# Side-chain replacements in a minibinder against an Aeromonas DUF4468 protein

The target is a DUF4468 domain-containing protein from Aeromonas, and the sequence used may represent a single domain of it. The binding site consists mostly of loops, with some contribution from neighbouring strands.

Target sequence: MNIKYLMTQTMLVSAVSLFISGCAVGPDLTTISSSDIKPVTYDYSIPGASKEQLFKRARDHFATVYGDSRSVIRVEDEKEGLILGKGAVDWNLATGSPVIPYMSCVASYNIRFLAKDAKARLQIELIEGAPAFSQCSGWPLPTITAYKEILASFDGTSEGVKTALNGLGEESTFKDF

The starting binder has 63 residues and forms two helices joined by a short loop.

Starting sequence: NESQRKQIERLRKFFEKIYEDFMEELEEAGLPEEVYEFLKELLEEIHEILMEYVKELEEQAAQ

Modelled complex:
């Protein structure tokens, strides 16, 4: 009989019990509905920049940010100043359980970018359905709390685009030697 | 309420799927018997804790 093994199991059970007693946060399982999904639109004003400059700055930025296997740029139409793509964002499912309090899930989203002289528009919209690389196939829609965090993440994405459109992106510092 | 009960049922199915997937991987891993028995017992304990938690949520939702 391995007494060391038995003592280890006792300590694990005791630690789990203490962890359970300390967990005051309940589950957060209420999902949004499909009709809650709305495109989020960001408008930029960049005086003095041509459509062609803004398109190139955005294209270079998206190539840098969306270079992973979970993302794809589907369309780059320089003539129209249009970029279409797909990204991914992580979100947490708050199960509230003492053993697995959170589960990491993934949601996909569409991006649409259009450049014009001195201005641009970025539109981001969540795609319903868990992508195949998400471990949360039973959750095609995020929780209300997670969706608010996803929307906040979209604001961060927009700020990166704004910086790039003003010529201040990472590509700018690389070229400015 | 009905929406809450649906969400708890979704959570129950999610925990059941996780358990089934890990047990399947454990059966296919070809581990030494002693390691296999330890992990199996651990997964069974975790599953029991999760199912008791879901049962508590179901009871609270029924009040």
């Amino acid at each position: 009989m391995n007494i060391k093994y038995l003592m280890t199991q006792t300590m694990l059970v005791s630690a789990v019990s203490l962890f359970i007693s300390g967990c005051a946060v309940g589950p957060d399982l209420t999902t949004i509905s499909s009709s809650d999904i709305k495109p989020v639109t960001y408008d930029y004003s960049i005086p003095g920049a041509s459509k062609e400059q803004l398109f190139k700055r955005a294209r270079d930025h998206f190539a840098t940010v969306y270079g992973d296997s979970r993302s794809v740029i589907r369309v780059e139409d320089e003539k129209e100043g249009l970029i279409l793509g797909k990204g991914a964002v992580d979100w947490n499912l708050a199960t509230g359980s003492p053993v697995i309090p959170y589960m990491s899930c993934v949601a996909s989203y569409n991006i649409r970018f259009l450049a014009k002289d001195a201005k641009a528009r970025l539109q981001i919209e969540l795609i319903e359905g868990a992508p195949a690389f998400s471990q949360c196939s039973g959750w095609p829609l995020p929780t209300i709390t997670a969706y608010k965090e996803i929307l906040a993440s979209f604001d961060g994405t927009s700020e990166g685009v704004k910086t790039a459109l003003n010529g201040l992106g990472e590509e700018s510092t690389f070229k400015d030697f | 309420n009905e929406s809450q009960r649906k969400q708890i049922e979704r959570l129950r199915k999610f925990f059941e799927k996780i358990y089934e997937d890990f047990m399947e991987e454990l059966e296919e891993a070809g581990l030494p018997e002693e390691v296999y028995e330890f992990l199996k017992e651990l997964l069974e304990e975790i599953h029991e804790i999760l199912m008791e938690y879901v049962k508590e949520l179901e009871e609270q939702a029924a009040q």

All structures and binding changes described here come from computational prediction, and none has been measured.

In the starting complex, the binder's first helix presents Gln7, Arg10, Leu11, Phe14 and Phe15. These meet target residues Leu29 and Thr30, the strand residues Leu93 and Met103, Thr95 and Ser97, and a loop carrying Cys136, Gly138 and Trp139. The second helix presents Ile46, Ile49 and Tyr53 to the target loop running from Thr95 to Val99. Each design below is built on the best design so far and compared with it.

## The second helix's flank and the first helix's aromatic residues

Glu41→Asp leaves predicted binding essentially unchanged. This binder position lies in the second helix, and neither side chain makes a steady contact with the target. The replacement keeps the negative charge and shortens the side chain by one carbon, which appears to matter little away from the interface. The starting binder remains the best design so far.

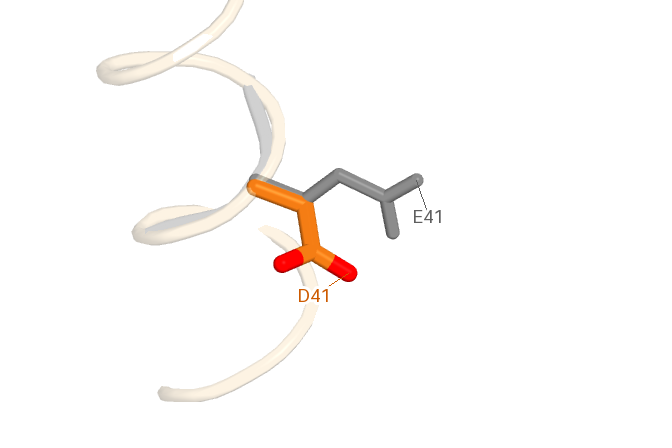
Glu41→Asp, with the old binder laid onto the new pose, has the old side chain in gray and the new one in orange, while no target residue (blue in the close-ups) is near enough to be drawn. Here and below, any dashes link polar atoms that lie close in one sampled model; only those that persist from model to model count as bonds in the text.

With Phe14→Leu, the design is predicted to bind better. Phe14, in the first helix, rests against target Leu93, Met103 and Cys136. Leucine retains the contact with Met103, and binder Leu50 on the other helix now reaches target Ile100. The gain therefore comes despite less contact at the replaced position. A smaller side chain that is still hydrophobic may let the two helices settle more comfortably against the target. Leu14 is carried forward.

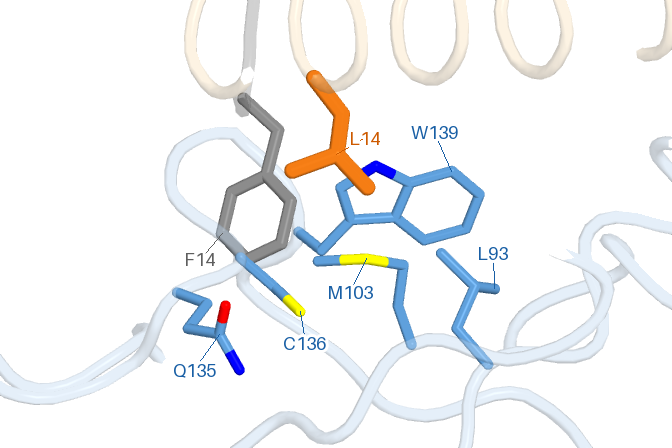
Phe14→Leu is shown with target Leu93, Met103, Gln135, Cys136 and Trp139.

At the next position, Phe15→Ala brings a large predicted loss. Phe15 lies against target Thr95, and with alanine in its place the complex can no longer be modelled with confidence. Alanine favors a helix but offers only a methyl group, so the likely cost is the broad nonpolar surface that the ring lays against the target. Phe15 is retained.

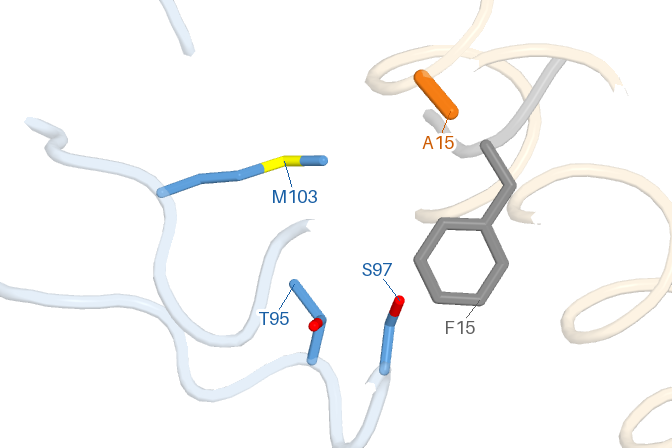
Phe15→Ala is shown with target Thr95, Ser97 and Met103.

## The second helix and the leucines on the binding face

The combination Leu31→Gln/Leu50→Tyr/Tyr53→Lys is predicted to bind much worse. Binder Leu31, in the connecting loop, has no steady target contact, whereas Leu50 touches target Val99 and Ile100. Tyr53 lies along the target loop from Thr95 to Pro98 and hydrogen-bonds to the backbone of Thr95 and Gly96.

No reliable binding arrangement emerges for this design. Exchanging that tyrosine for a flexible, charged lysine is a plausible cause, but the added bulk at position 50 or the polar residue at position 31 could also contribute. None of these replacements is kept.

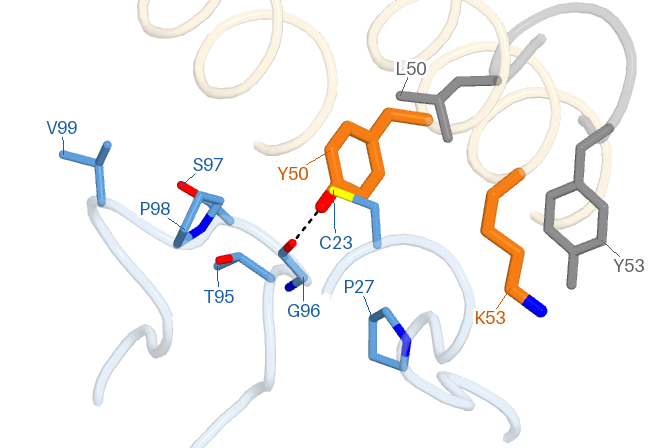
Leu50→Tyr/Tyr53→Lys is shown with target Cys23, Pro27 and the loop from Thr95 to Val99.

Predicted binding is about the same after Leu39→Thr. Neither residue at this position in the second helix engages the target steadily. Threonine is more polar and less suited to a helix than leucine, but any resulting cost is not evident at the modelled interface. The best design so far keeps Leu39.

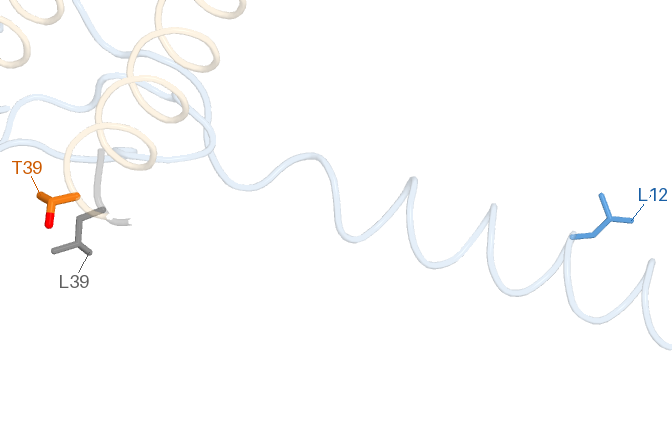
Leu39→Thr is shown with target Leu12.

Leu11→Phe sharply reduces predicted binding and is not adopted. Leu11 projects from the first helix onto target Thr95, and the phenylalanine design has no dependable placement on the target. Both residues are hydrophobic, which points to size or shape as the problem. A rigid aromatic ring may not fit the space that accommodates leucine.

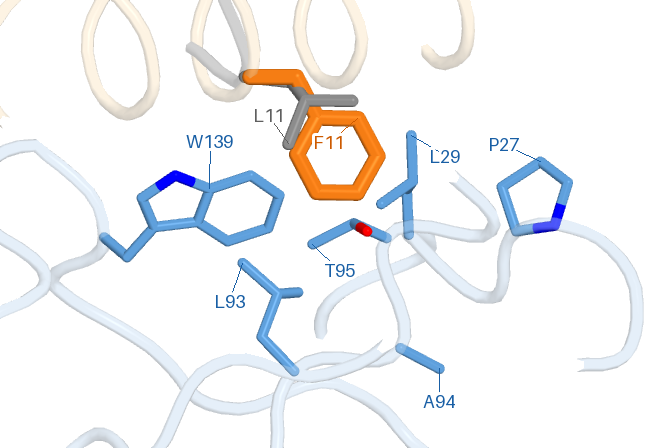
Leu11→Phe, laid onto the earlier design's pose, is shown with target Pro27, Leu29, Leu93, Ala94, Thr95 and Trp139.

Leu50→Met gives a predicted loss. Like leucine, methionine touches target Val99 and Ile100 from the second helix, and it also extends to Ser97. The additional contact evidently does not help. One possible explanation is that a long, flexible, largely nonpolar side chain approaches the serine without offering it a good hydrogen-bonding partner. The best design so far is unchanged.

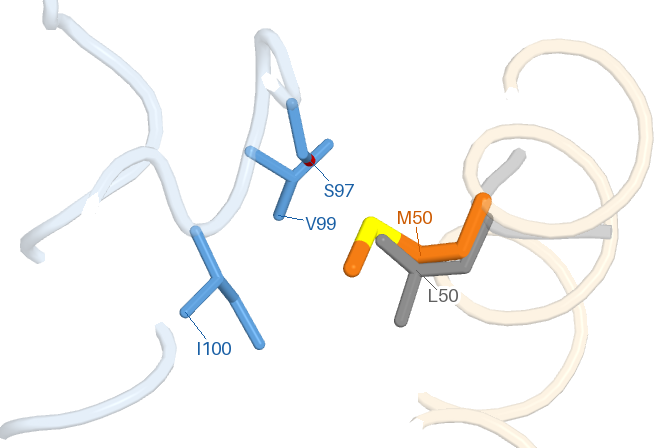
Leu50→Met is shown with target Ser97, Val99 and Ile100.

The design carrying Tyr53→Leu alone is predicted to bind far worse. Tyrosine supplies both a flat ring against the target's Thr95–Pro98 loop and a hydroxyl group that can bond to the backbone of Thr95 and Gly96. Leucine supplies neither, and its complex is too uncertain for contacts to be assigned. This shows that losing the tyrosine could by itself account for the earlier result with Lys53, although it does not separate the role of the ring from that of the hydroxyl. Tyr53 stays.

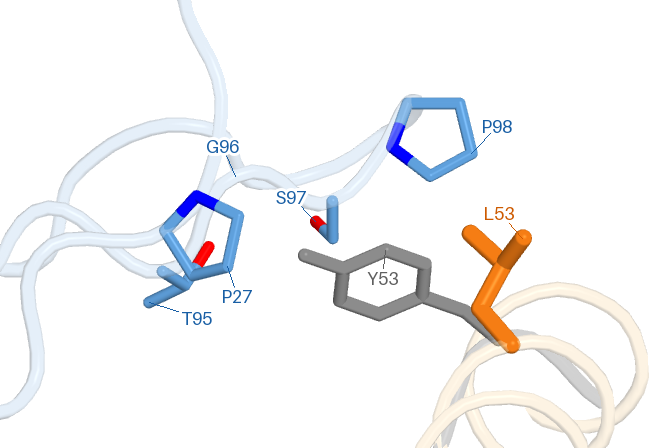
Tyr53→Leu, laid onto the earlier design's pose, is shown with target Pro27, Thr95, Gly96, Ser97 and Pro98.

## The helical turn and the length of the first helix

Replacing binder Ala29 with leucine (Ala29→Leu) has no appreciable effect on predicted binding. The position is at the end of the first helix, just before the connecting loop. Alanine has no lasting contact with the target, and the larger hydrophobic side chain finds none either, so it is not carried forward.

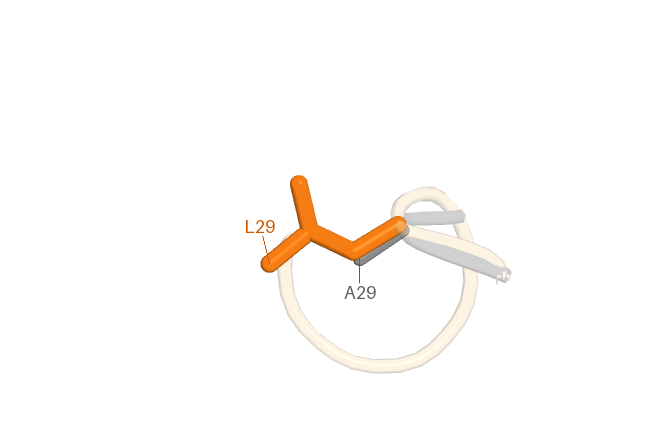
Ala29→Leu is shown with the old binder laid onto the new pose, and no target residue is close enough to appear.

Ala29→Asp also leaves predicted binding much as it was. Aspartate introduces a negative charge but forms no steady interaction with the target. Similar results with a small, a hydrophobic and an acidic residue suggest that this position has little influence on recognition. The binder keeps Ala29.

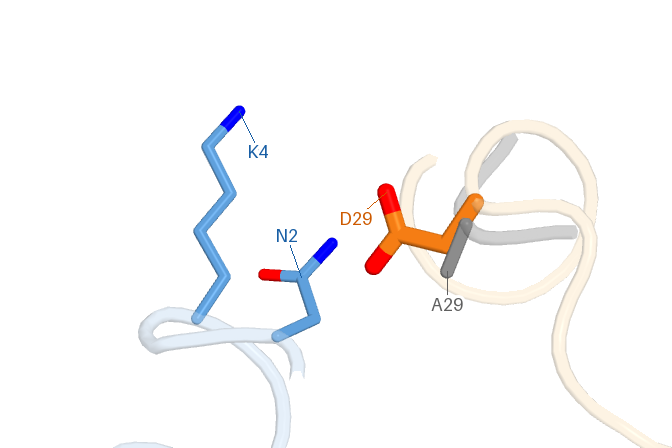
Ala29→Asp, with the old binder laid onto the new pose, is shown with target Asn2 and Lys4.

Together, Arg10→Met/Ile18→Tyr/Val35→Glu produce neither a clear predicted gain nor a clear loss. In the first helix, Met10 lies against target Trp139 as Arg10 does, which suggests that a long side chain can cover the tryptophan without being charged. Ile18 touches target Met103, whereas Tyr18 touches Ile100, and binder Phe15 picks up a contact with Met103. In the second helix, Glu35 meets target Tyr5, where valine has no steady partner.

The contacts are thus rearranged without a net benefit. The individual effects may be small or may cancel, and the best design so far is retained.

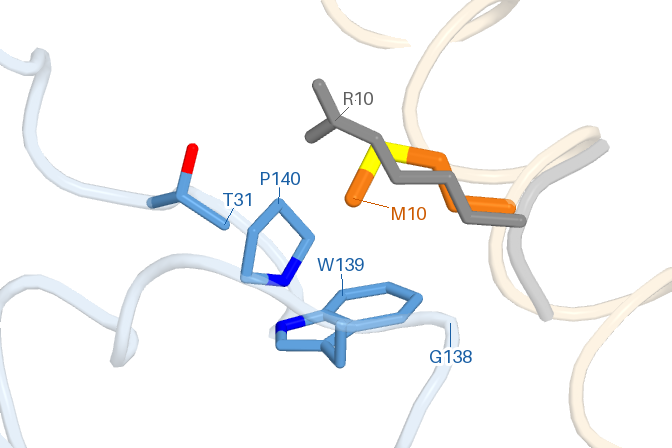
Arg10→Met is shown with target Thr31, Gly138, Trp139 and Pro140.

For Pro32→Ile, predicted binding is effectively unchanged. This residue belongs to the binder's connecting loop and has no steady target contact in either form. Removing proline should loosen the local backbone, and elsewhere binder Leu50 loses its contact with target Val99, but neither change has an evident cost. Pro32 is kept.

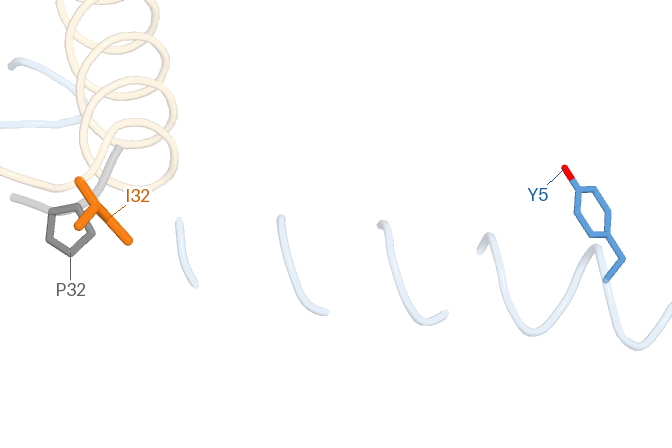
Pro32→Ile is shown with target Tyr5.

Predicted binding is improved by Gln4→Arg/Gln7→Glu/Ile18→Tyr, all in the first helix. Position 4 stays clear of the target both before and after. In the best design so far, Gln7 touches only target Leu29, having lost its initial hydrogen bond to Thr30. Glu7 touches both residues and restores that bond, consistent with a carboxylate being a good acceptor for threonine.

Further along, Tyr18 spans target Ile100 and Met103, whereas isoleucine reaches only Met103. The binder shifts on the target, and its Phe15 also comes against Met103. The hydrogen bond and the wider hydrophobic coverage are both plausible sources of the gain, but no replacement is isolated here, and Tyr18 also appears in the preceding combination that shows no net change. All three replacements are carried forward.

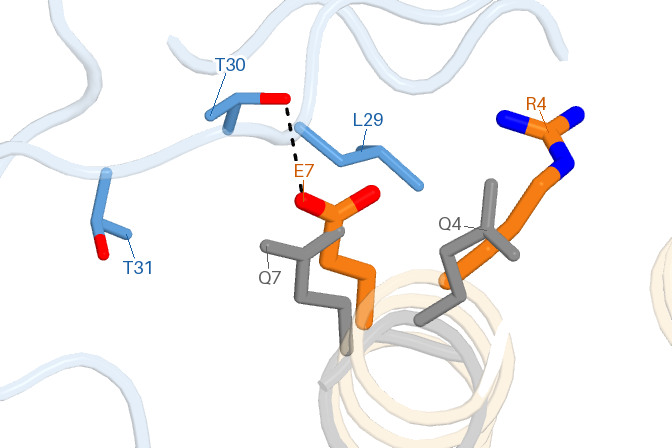
Gln4→Arg/Gln7→Glu is shown with target Leu29, Thr30 and Thr31.

## Residues facing the target's Thr95–Met103 segment

A large predicted loss follows Arg10→Asn/Phe15→Gln/Phe38→Tyr. Before replacement, Arg10 lies on target Trp139 and Phe15 on Thr95 and Met103, while Phe38 in the second helix has no steady target contact. Afterwards, the binder's position on the target is uncertain.

The short asparagine may cover the tryptophan poorly, and glutamine puts a polar amide where an aromatic ring meets a partly hydrophobic surface. The latter reading agrees with the result for Phe15→Ala, though the loss cannot be assigned to one replacement. The design is set aside.

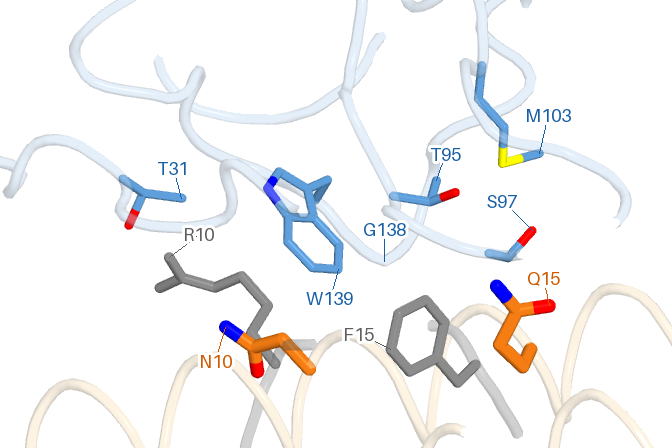
Arg10→Asn/Phe15→Gln is shown with target Thr31, Thr95, Ser97, Met103, Gly138 and Trp139.

Leu50→Asn yields a predicted gain. Leucine's hydrophobic contacts with target Val99 and Ile100 give way to a hydrogen bond between the asparagine and target Ser97. Binder Phe15 also makes contact with Ser97.

Methionine at this position reaches the same serine, in an earlier background, yet reduces predicted binding. The contrast suggests that a compact amide able to bond to Ser97 suits this spot better than a larger nonpolar side chain, despite the hydrophobic residues nearby. This becomes the best design so far.

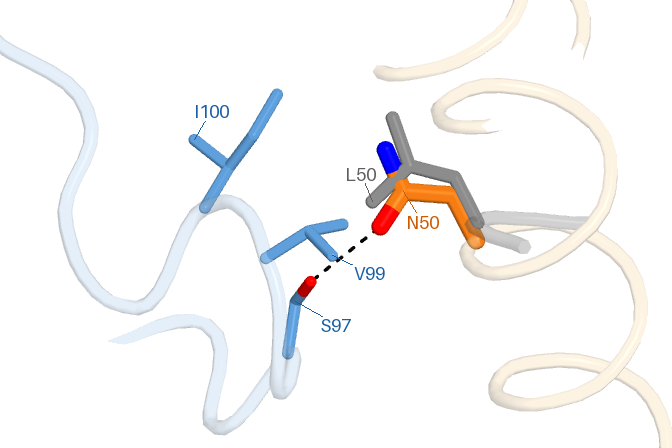
Leu50→Asn is shown with target Ser97, Val99 and Ile100.

## The helix termini and the face toward target Leu29

Arg5→Lys makes little difference to predicted binding. The position is near the start of the first helix, and neither side chain holds a contact with the target. The replacement preserves both the positive charge and a long aliphatic stem. Arg5 remains in place.

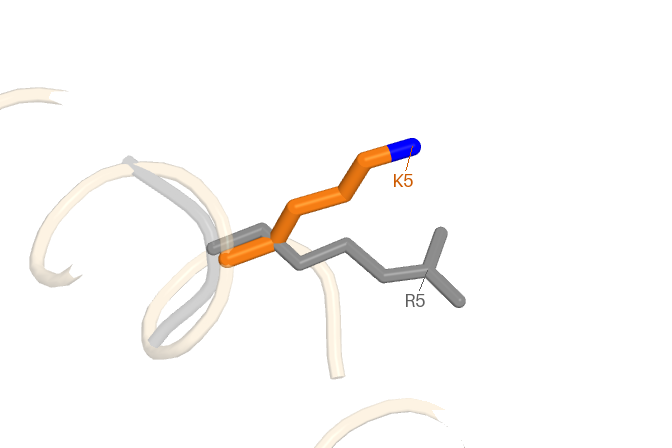
Arg5→Lys is shown with no target residue near enough to be drawn.

At the binder's other end, Gln60→Glu is likewise neutral for predicted binding. Glutamate adds a negative charge with almost no change of shape, but this part of the second helix has no steady target partner in either design. The replacement is not kept.

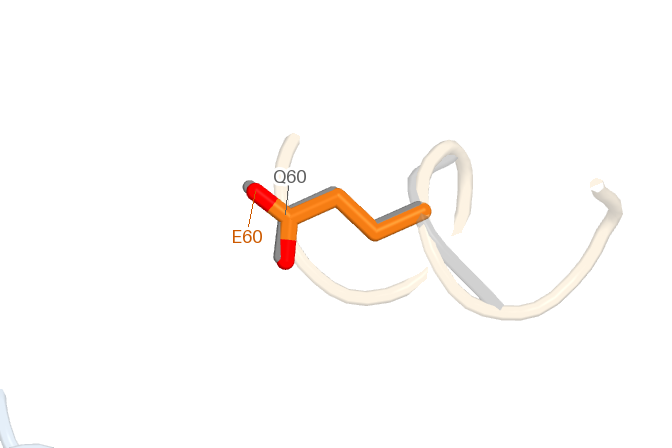
Gln60→Glu is shown, with no target residue within drawing range.

The Ser3→Gln design is predicted to bind about as well as the best design so far. Serine, at the beginning of the first helix, makes no steady contact, and the longer glutamine only grazes target Thr30. So marginal a contact at the rim of the site seems to add little, and Ser3 is retained.

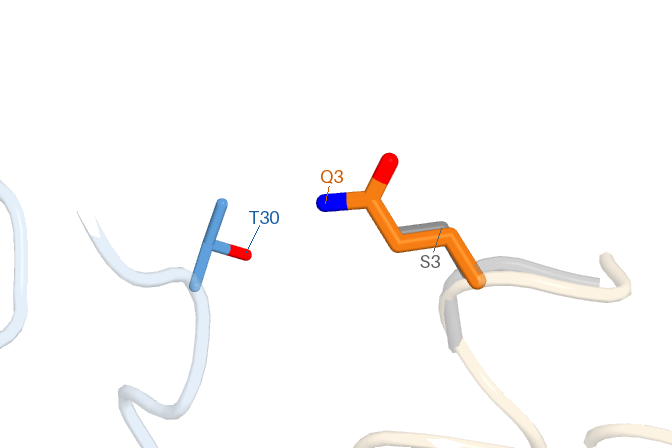
Ser3→Gln, with the old binder laid onto the new pose, is shown with target Thr30.

With Leu11→Val, predicted binding is greatly reduced. Leu11 now bridges target Leu29 and Thr95. Valine keeps the contact with Leu29 and touches Trp139, but no longer reaches Thr95. It is shorter than leucine and branches next to the backbone, which also makes it less favorable in a helix. Since the larger phenylalanine also gives a large predicted loss, this position appears to need a close match in length and shape. Leu11 is kept.

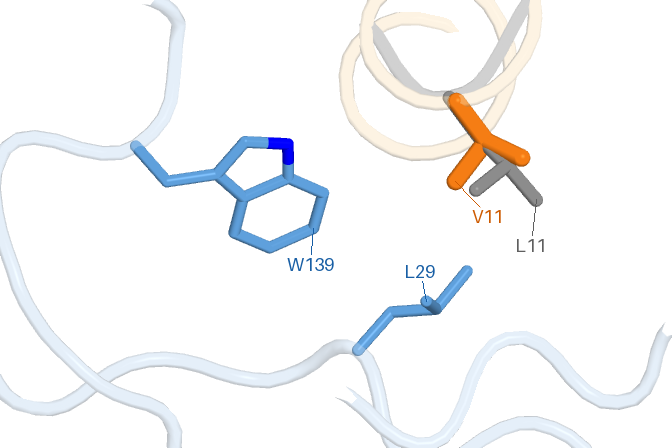
Leu11→Val, with the old binder laid onto the new pose, is shown with target Leu29 and Trp139.

## The overall interface

The best design overall carries Gln4→Arg/Gln7→Glu/Phe14→Leu/Ile18→Tyr/Leu50→Asn. It is predicted to bind far better than the starting binder, and its interface is modelled with confidence.

Final sequence: NESRRKEIERLRKLFEKYYEDFMEELEEAGLPEEVYEFLKELLEEIHEINMEYVKELEEQAAQ

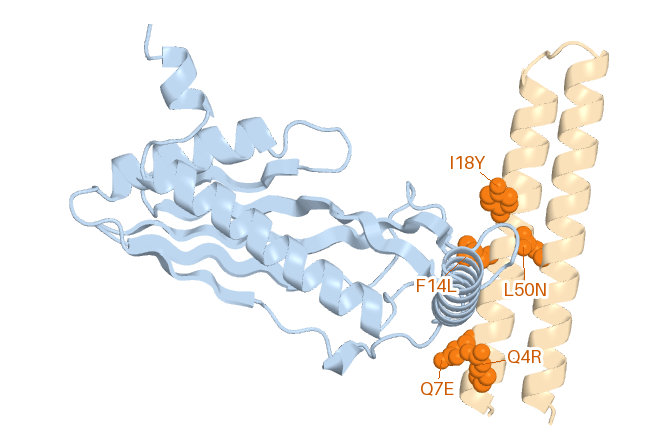
The final complex is shown with the target in pale blue, the binder in pale orange and the side chains that differ from the start as orange spheres.

The predictions favor a first helix with a closely fitted hydrophobic face. Binder Leu11 bridges target Leu29 and Thr95, and the aromatic Phe15 covers Thr95, Ser97 and Met103. Position 14, against target Met103 and Cys136, favors leucine over phenylalanine. Around these, Arg10 lies on target Gly138 and Trp139, Glu7 hydrogen-bonds to Thr30, and Tyr18 covers Ile100 and Met103, although these three are tested only in combinations.

On the second helix, the predictions favor side chains that satisfy the polar groups of the target's Thr95–Ile100 loop. Binder Tyr53 combines ring packing with hydrogen bonds to the backbone of Thr95 and Gly96, and the compact Asn50 bonds to Ser97. Ile46 and Ile49, which are never varied, add hydrophobic contact with target Ile100 and with Pro98 and Val99, respectively.

The replacements to avoid, according to the predictions, are those that remove the aromatic ring at binder position 15, give up the tyrosine at 53, enlarge or shorten the leucine at 11, or place methionine at 50. Single replacements near the binder's termini, around its turn and at positions 39 and 41 leave predicted binding about the same. The target appears mainly to favor well-fitted nonpolar side chains, accompanied by hydrogen-bonding partners for its exposed loops.